# Minibinder variants against a Bacillota flavodoxin domain-containing protein

The starting design was an 84-residue minibinder with four helices, set against a flavodoxin domain-containing protein from Bacillota. All structures and binding effects described here were computed rather than measured.

Target sequence: MVIVYKSNSGYTKEYAKLLSDALDVPAYSIDYLPEVHKGKDILFLGWVFAGSVVGYKKAAKLCNVRCVCAVGMGPPMSELVPGFRAKMSIPAGVEVFYLQGGFDINKLKGPMKLIMKIKVKEIAGRFAGKTDLSPEEQATLNMTSVGDSCVSLENLAPVIDWYKKN

Starting binder: SKEEDRAALAELKSLQDQLQVVVEENDGVGGGEDGEDGDDTEEEVAAKFDPAVVRRMRRLVRQILDVMFSNPVARRVANYLYDF

Backbone model:
């Protein structure tokens, strides 16, 4: 089994490297996946966007996906994994984990960077001059701020445990 | 009301799906492997895309935010994802 990942801002790649070192298993970007690994069992890591794990559909087409690690910006919530399964029709036999990465708009690339820049600018405009934000409005505003990385080997413990038992 | 919440959640899901299509159709555009580390302005980032794509991204983002600002249930769901 090998590790395959799709990264944008680098957090997913960091998790893939940590996991690769911990399991002594090589890791490859899905955008540069050696032909010899196509059709084989993989552990896939992809970044979360709008309820989907980017790269999963391509990974499932090319390989036998045994596990999906969804790397997202926000803290873990019990609704996330069931949502990914339903949205992407991930088979029950495929294990799904959520890993918190981080948010740094300056590290984002491609269409995601533009979407998030538009979002930040739009939110700032909507809250301009407003002095009383509800807790939910404050949470929305907080999403526009750069956060520290939450990438850690501790967050990978359930993934490592799953791998050793499977 | 529950009817209003269901309608807002359905609209949110539809907009999220449309935004995902835009991301998939433009994968690789403006996302060079050169490691762009700068604080690009929105205008500088947008210049890398077809203007029609940029207009669609702006419209979809505004529509999603409109749903979130008008319906607390939809806002909570979108906030769980942190990105939309």
């Amino acid at each position: 089994m090998v590790i395959v990942y799709k990264s944008n801002s680098g957090y997913t790649k960091e998790y893939a490297k940590l996991l690769s070192d911990a399991l002594d298993v090589p890791a490859y970007s899905i955008d540069y996946l050696p032909e010899v690994h196509k059709g084989k069992d993989i552990l896939f890591l992809g970044w979360v966007f709008a309820g989907s794990v980017v790269g999963y559909k391509k990974a499932a087409k090319l390989c036998n996906v045994r596990c999906v690690c969804a790397v997202g910006m926000g803290p873990p919530m019990s609704e996330l994994v069931p949502g990914f399964r339903a949205k992407m029709s991930i088979p029950a036999g495929v294990e799904v984990f959520y890993l918190q990465g981080g948010f740094d708009i300056n590290k984002l690339k491609g269409p995601m960077k533009l979407i998030m820049k538009i979002k930040v600018k739009e939110i700032a405009g909507r809250f301009a001059g407003k002095t009383d934000l509800s807790p939910e409005e404050q949470a929305t505003l907080n999403m526009t701020s750069v956060g520290d990385s939450c990438v850690s080997l501790e967050n990978l413990a359930p993934v490592i445990d799953w791998y050793k038992k499977n | 009301s529950k009817e209003e919440d269901r309608a807002a959640l359905a609209e949110l899901k539809s907009l999220q799906d449309q935004l995902q299509v835009v991301v998939e159709e433009n994968d690789g555009v403006g996302g060079g492997e050169d490691g762009e580390d700068g604080d690009d302005t929105e205008e500088e980032v947008a210049a890398k895309f077809d203007p029609a794509v940029v207009r669609r991204m702006r419209r979809l983002v505004r529509q999603i935010l409109d749903v979130m600002f008008s319906n607390p249930v939809a806002r909570r769901v979108a906030n769980y994802l942190y990105d939309f």

The binder's second and third helices lay along the target helix running from Pro111 to Phe127, meeting its hydrophobic side chains and forming salt bridges with its Lys121, Glu122 and Arg126. The first helix covered the target loop bearing Phe49 and Ala50, and the fourth reached target Met73, Met77 and Met143. A long loop rich in glycine and acidic residues joined the first two helices.

## Round 1: arginine in place of Val45, phenylalanine in place of Arg58

The complex with this variant was predicted to be far weaker, so the start remained the working design. In helix 2, Val45 had rested against target Lys113, Leu114 and Lys117; arginine kept only Lys113, bringing like charges together. Position 58 still met target Ile118. Repulsion and lost packing at 45 offered a plausible explanation, although neither mutation was tested alone.

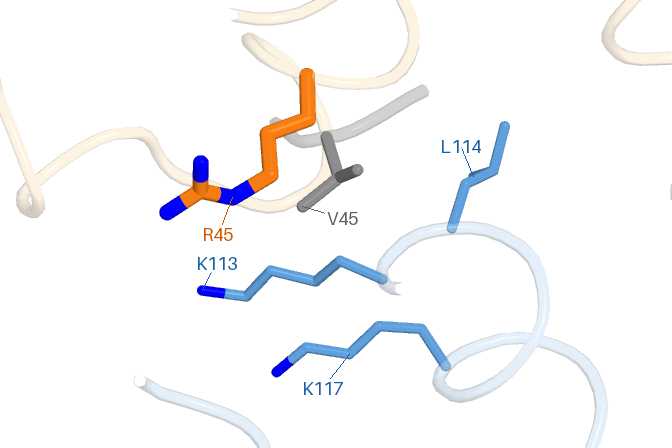
Arginine (orange) in place of Val45 (gray), with target Lys113, Leu114 and Lys117 (blue). In every panel, a dashed line is a polar contact in that particular model; the text follows the consensus of the predictions, so the two can differ.

## Round 2: leucine in place of Met57, serine in place of Tyr80

Carrying these mutations, the binder was essentially unchanged in predicted binding, and neither was kept. Leucine in helix 3 held target Leu114 and Ile115 but lost Pro111. Serine in helix 4 retained target Met77 while giving up Glu79 and Leu80, suggesting that the aromatic ring was dispensable.

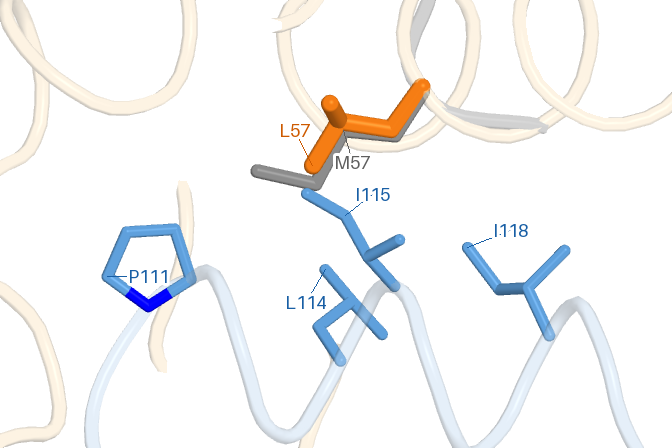
Leucine in place of Met57, with target Pro111, Leu114, Ile115 and Ile118.

## Round 3: glutamate in place of Asp66, leucine in place of Tyr80

Modelled binding held steady, and the working design stood. The longer acid at 66 preserved the salt bridge to target Arg126. Leucine at 80, like serine before it, touched only target Met77.

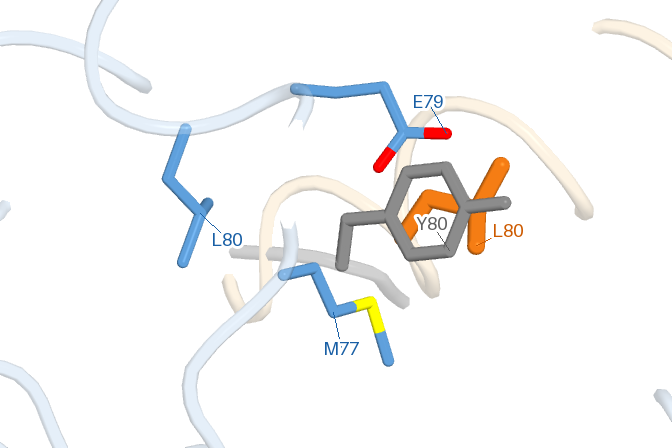
Leucine in place of Tyr80, with target Met77, Glu79 and Leu80.

## Round 4: leucine in place of Asn26, glutamine in place of Gly38

With this pair, affinity was expected to stay level, and both were set aside. Leucine in helix 1 lay against target Pro111, as asparagine had. Glutamine in the long loop merely grazed target Asn106 and Lys113, adding little interface.

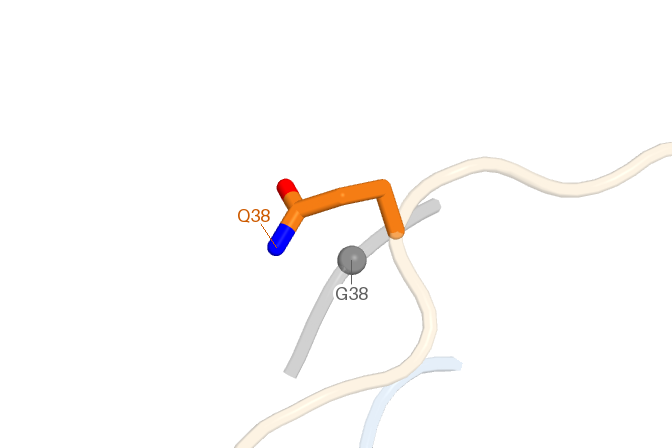
Glutamine in place of Gly38, with no target residue near enough to be drawn.

## Round 5: glutamate in place of both Asp39 and Val45

The modelled complex was about as tight as that of the working design, which was retained. Loop position 39 still only brushed target Asn106. Glutamate at 45 kept valine's contacts with target Lys113, Leu114 and Lys117, so this lysine-rich patch seemed to accept an acid more readily than arginine. Elsewhere, binder Glu42 and Arg62 lost their salt bridges.

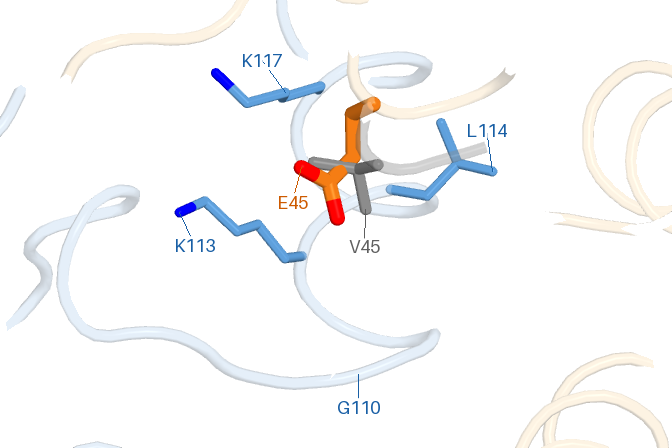
Glutamate in place of Val45, with target Lys113, Leu114 and Lys117.

## Round 6: tyrosine in place of Asp40, glutamine in place of Leu65

The binder bearing these mutations showed no clear change in computed binding and was not carried forward. Position 40 hydrogen-bonded to target Lys117 through its backbone, which tyrosine could also do. Glutamine in helix 3 kept target Glu122 but lost Ile123; new loop contacts with target Asn106 and Lys109 may have compensated.

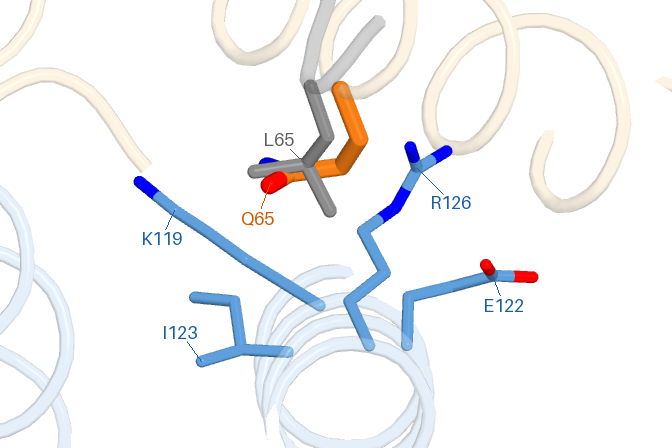
Glutamine in place of Leu65, with target Lys119, Glu122, Ile123 and Arg126.

## Round 7: arginine in place of Glu42, serine in place of Asp66

Predicted binding stayed about the same, leaving the working design in place. Arginine in helix 2 still lay against target Lys117 and Ile118, but faced Lys121 with a like charge. Serine gave up the salt bridge to target Arg126, and binder Glu43 lost its own to Lys121. These ion pairs apparently contributed little, as is common where water competes for the charges.

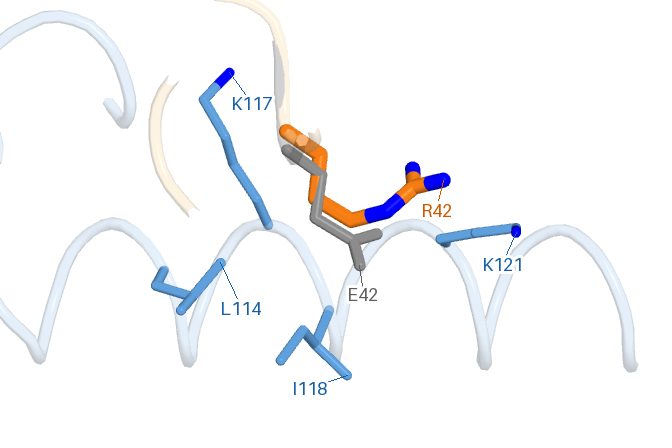
Arginine in place of Glu42, with target Lys117, Ile118 and Lys121.

## Round 8: methionine in place of Glu36, histidine in place of Asn79

Affinity was expected to hold steady with these mutations, and neither was adopted. Loop position 36 had no lasting target contact in either form. Histidine in helix 4 stayed against target Met143 but lost the hydrogen bond to Thr140, while binder Leu81 gained a backbone hydrogen bond with target Ala50.

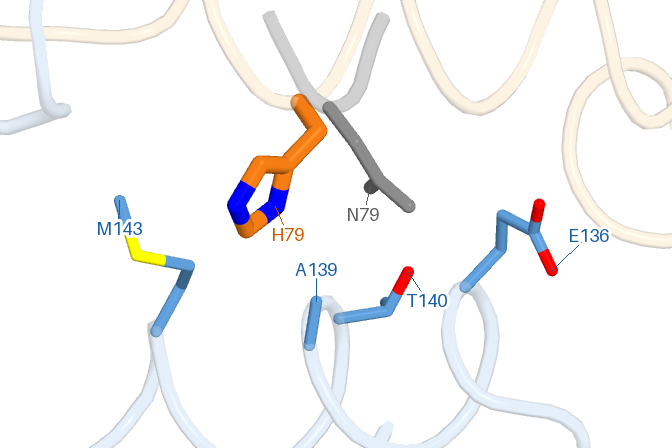
Histidine in place of Asn79, with target Glu136, Thr140 and Met143.

## Round 9: tyrosine in place of binder Phe49, valine in place of Phe84

This complex was computed to be about as tight as the working design's, and the pair was dropped. Tyrosine preserved the packing against target Pro111 and Leu114 and hydrogen-bonded to the Gly110 backbone. At the binder's C-terminus, valine left target Ile115 and Lys119 for Met73, perhaps trading one nonpolar contact surface for another.

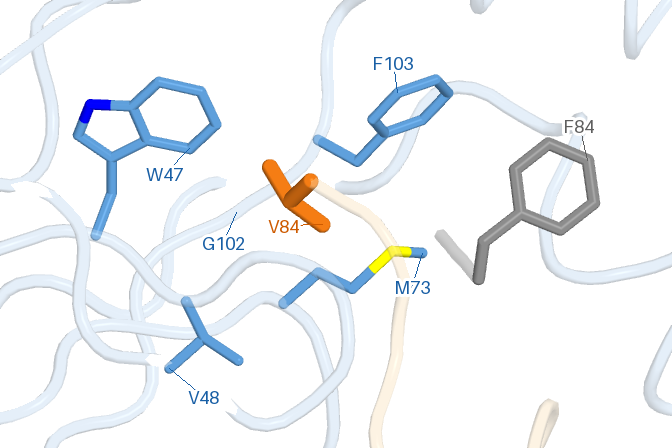
Valine in place of Phe84, with the old binder laid onto the new pose, near target Trp47, Val48 and Met73.

## Round 10: leucine in place of Gln20, glutamate in place of Asp39

Carrying both mutations, the binder improved in predicted binding and became the working design. Leucine in helix 1 gave up a hydrogen bond to target Ser52 but stayed against target Phe49, whose ring suits a nonpolar neighbour. Binder Tyr82 gained a backbone hydrogen bond with target Ala50 and contact with Gly51, and binder Leu81 met target Met77. Glu39 made no stable contact, so leucine seemed the likelier contributor, though it was not isolated.

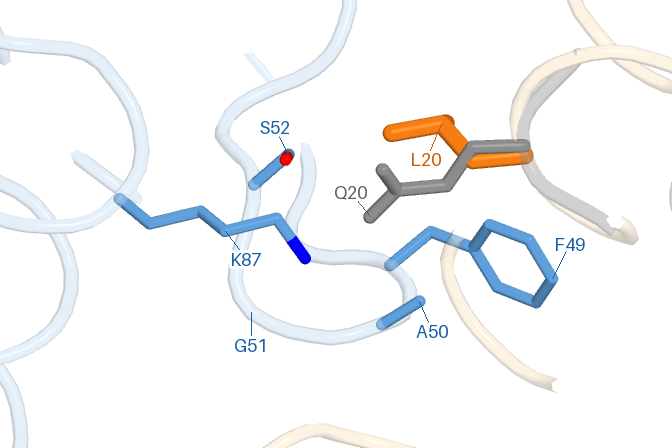
Leucine in place of Gln20, with target Phe49, Ala50 and Ser52.

## Round 11: alanine in place of Gly35

Computed binding improved over the working design, and the mutation was kept. Glycine had only skimmed target Lys107 and Lys109, whereas alanine settled against Lys109. Along the same binder loop, Gly31 gained a backbone hydrogen bond with target Gly110, Glu33 met target Ser7, and Asp37 met target Lys107. The methyl group may have both added packing and restrained a flexible loop.

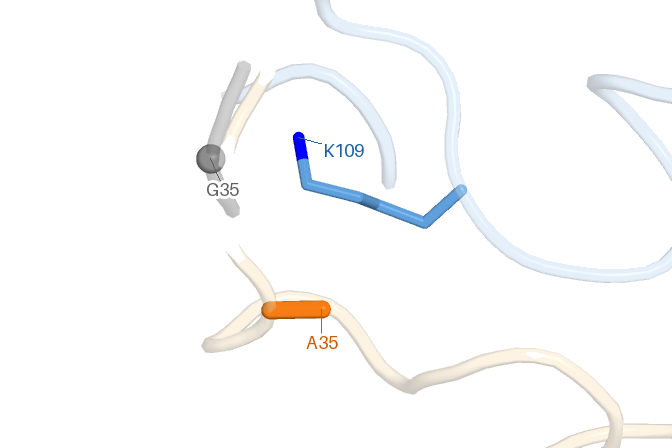
Alanine in place of Gly35, with the old binder laid onto the new pose, beside target Lys109.

## Round 12: arginine in place of Tyr80, glutamine in place of Asp83

With these mutations, affinity was expected to rise, and both entered the working design. Arginine kept the contact with target Met77. Asp83 had by then lain against target Val48, Gly72 and Met73, hydrogen-bonding to the Met73 backbone. Glutamine lost Gly72 but added hydrogen bonds to target Tyr98 and the Gly74 backbone. An amide, able to donate as well as accept, plausibly suited this site better, although the two mutations' effects were not separated.

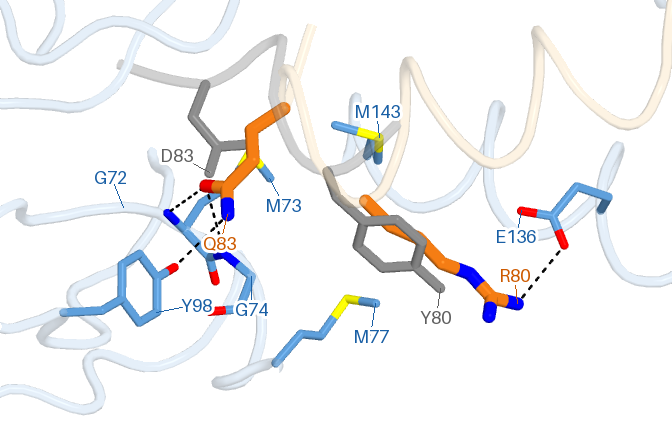
Glutamine in place of Asp83 and arginine in place of Tyr80, with target Met73, Gly74, Met77 and Tyr98.

## Round 13: glutamate in place of Asp40, leucine in place of Met57

The complex was predicted to be less tight than that of the working design, which was retained. Glutamate kept the backbone hydrogen bond to target Lys117 and added a salt bridge to Lys113, but the loop lost contacts with target Lys107, Lys109 and Gly110. Leucine again lost target Pro111. Since it had been tolerated in round 2, a disturbed loop was the more likely cause, though the surrounding sequence differed.

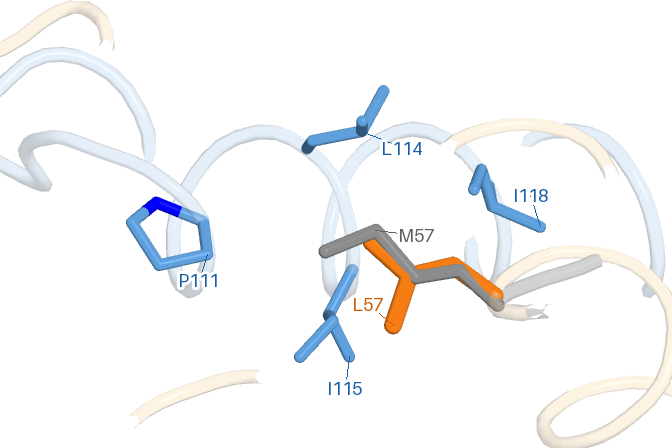
Leucine in place of Met57, with target Pro111, Leu114, Ile115 and Ile118.

## Round 14: methionine in place of Gln16, glutamate in place of Asp37

Bearing this pair, the binder was about unchanged in modelled binding, and neither mutation was kept. Methionine in helix 1 reached target Phe49 as well as Ala50. Glutamate stayed on target Lys107 but lost the salt bridge to Lys109, and binder Phe84 slipped off target Phe49 and Ile115. Gains and losses may have cancelled.

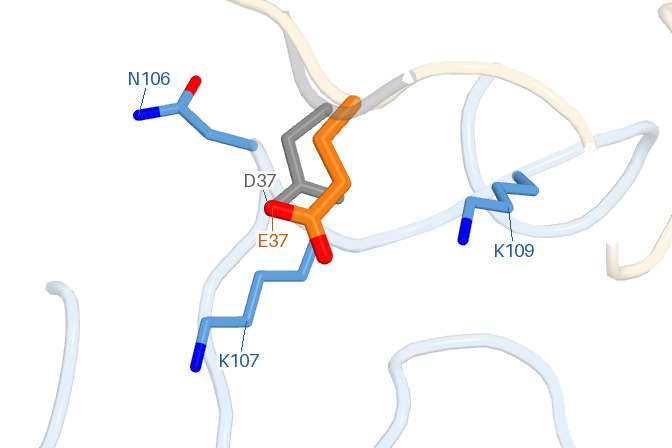
Glutamate in place of Asp37, with target Asn106, Lys107 and Lys109.

## Round 15: leucine in place of Gln16, glutamate in place of Ala35

Predicted binding held level, and the working design stood. Leucine made only glancing contact with target Ala50, where glutamine had packed. Glutamate rested on target Lys109 as alanine had, without a salt bridge, suggesting that having a side chain at 35 mattered more than its charge.

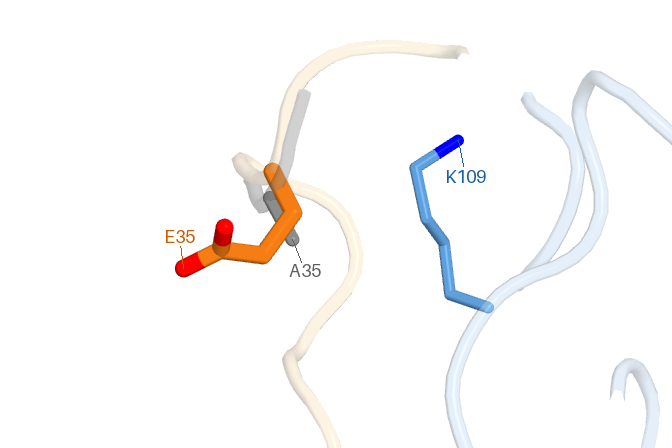
Glutamate in place of Ala35, with target Lys109.

## The final design

The best variant was that of round 12, predicted to bind far more tightly than the start. It carried leucine in place of Gln20, alanine in place of Gly35, glutamate in place of Asp39, arginine in place of Tyr80 and glutamine in place of Asp83, and its interface was modelled with confidence.

Final binder: SKEEDRAALAELKSLQDQLLVVVEENDGVGGGEDAEDGEDTEEEVAAKFDPAVVRRMRRLVRQILDVMFSNPVARRVANRLYQF

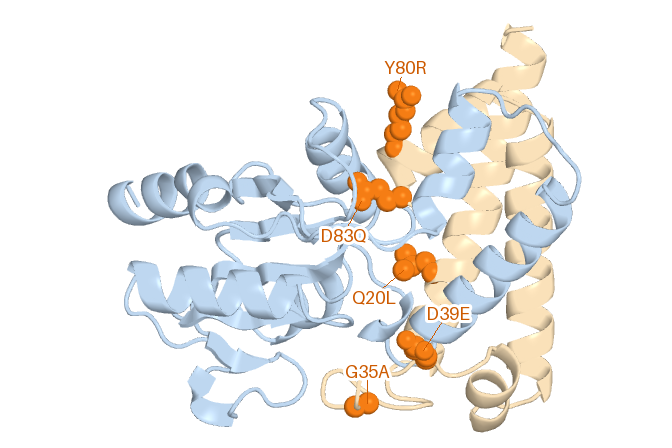
The whole final complex, with the target pale blue, the binder pale orange and the side chains that differ from the start as orange spheres.

## What the target wanted from a binder

The predictions favored nonpolar cover for target Pro111, Leu114, Ile115, Ile118, Ile123 and Phe127, supplied by binder Val45, Phe49, Met57, Val61, Leu65 and Phe69, and for target Phe49, supplied by binder Leu19, Leu20, Val23 and Phe84. Around this core, they favored alanine over glycine at binder position 35, with the loop seated along target Lys107 to Gly110, and a hydrogen-bonding amide at 83, tested together with arginine at 80. Position 80 accepted varied side chains, and salt bridges to target Lys121 and Arg126 appeared expendable.

The combinations to avoid were arginine at 45, among the target's lysines, with phenylalanine at 58, and glutamate at 40 with leucine at 57, where predicted binding fell as loop contacts were lost, despite a new salt bridge.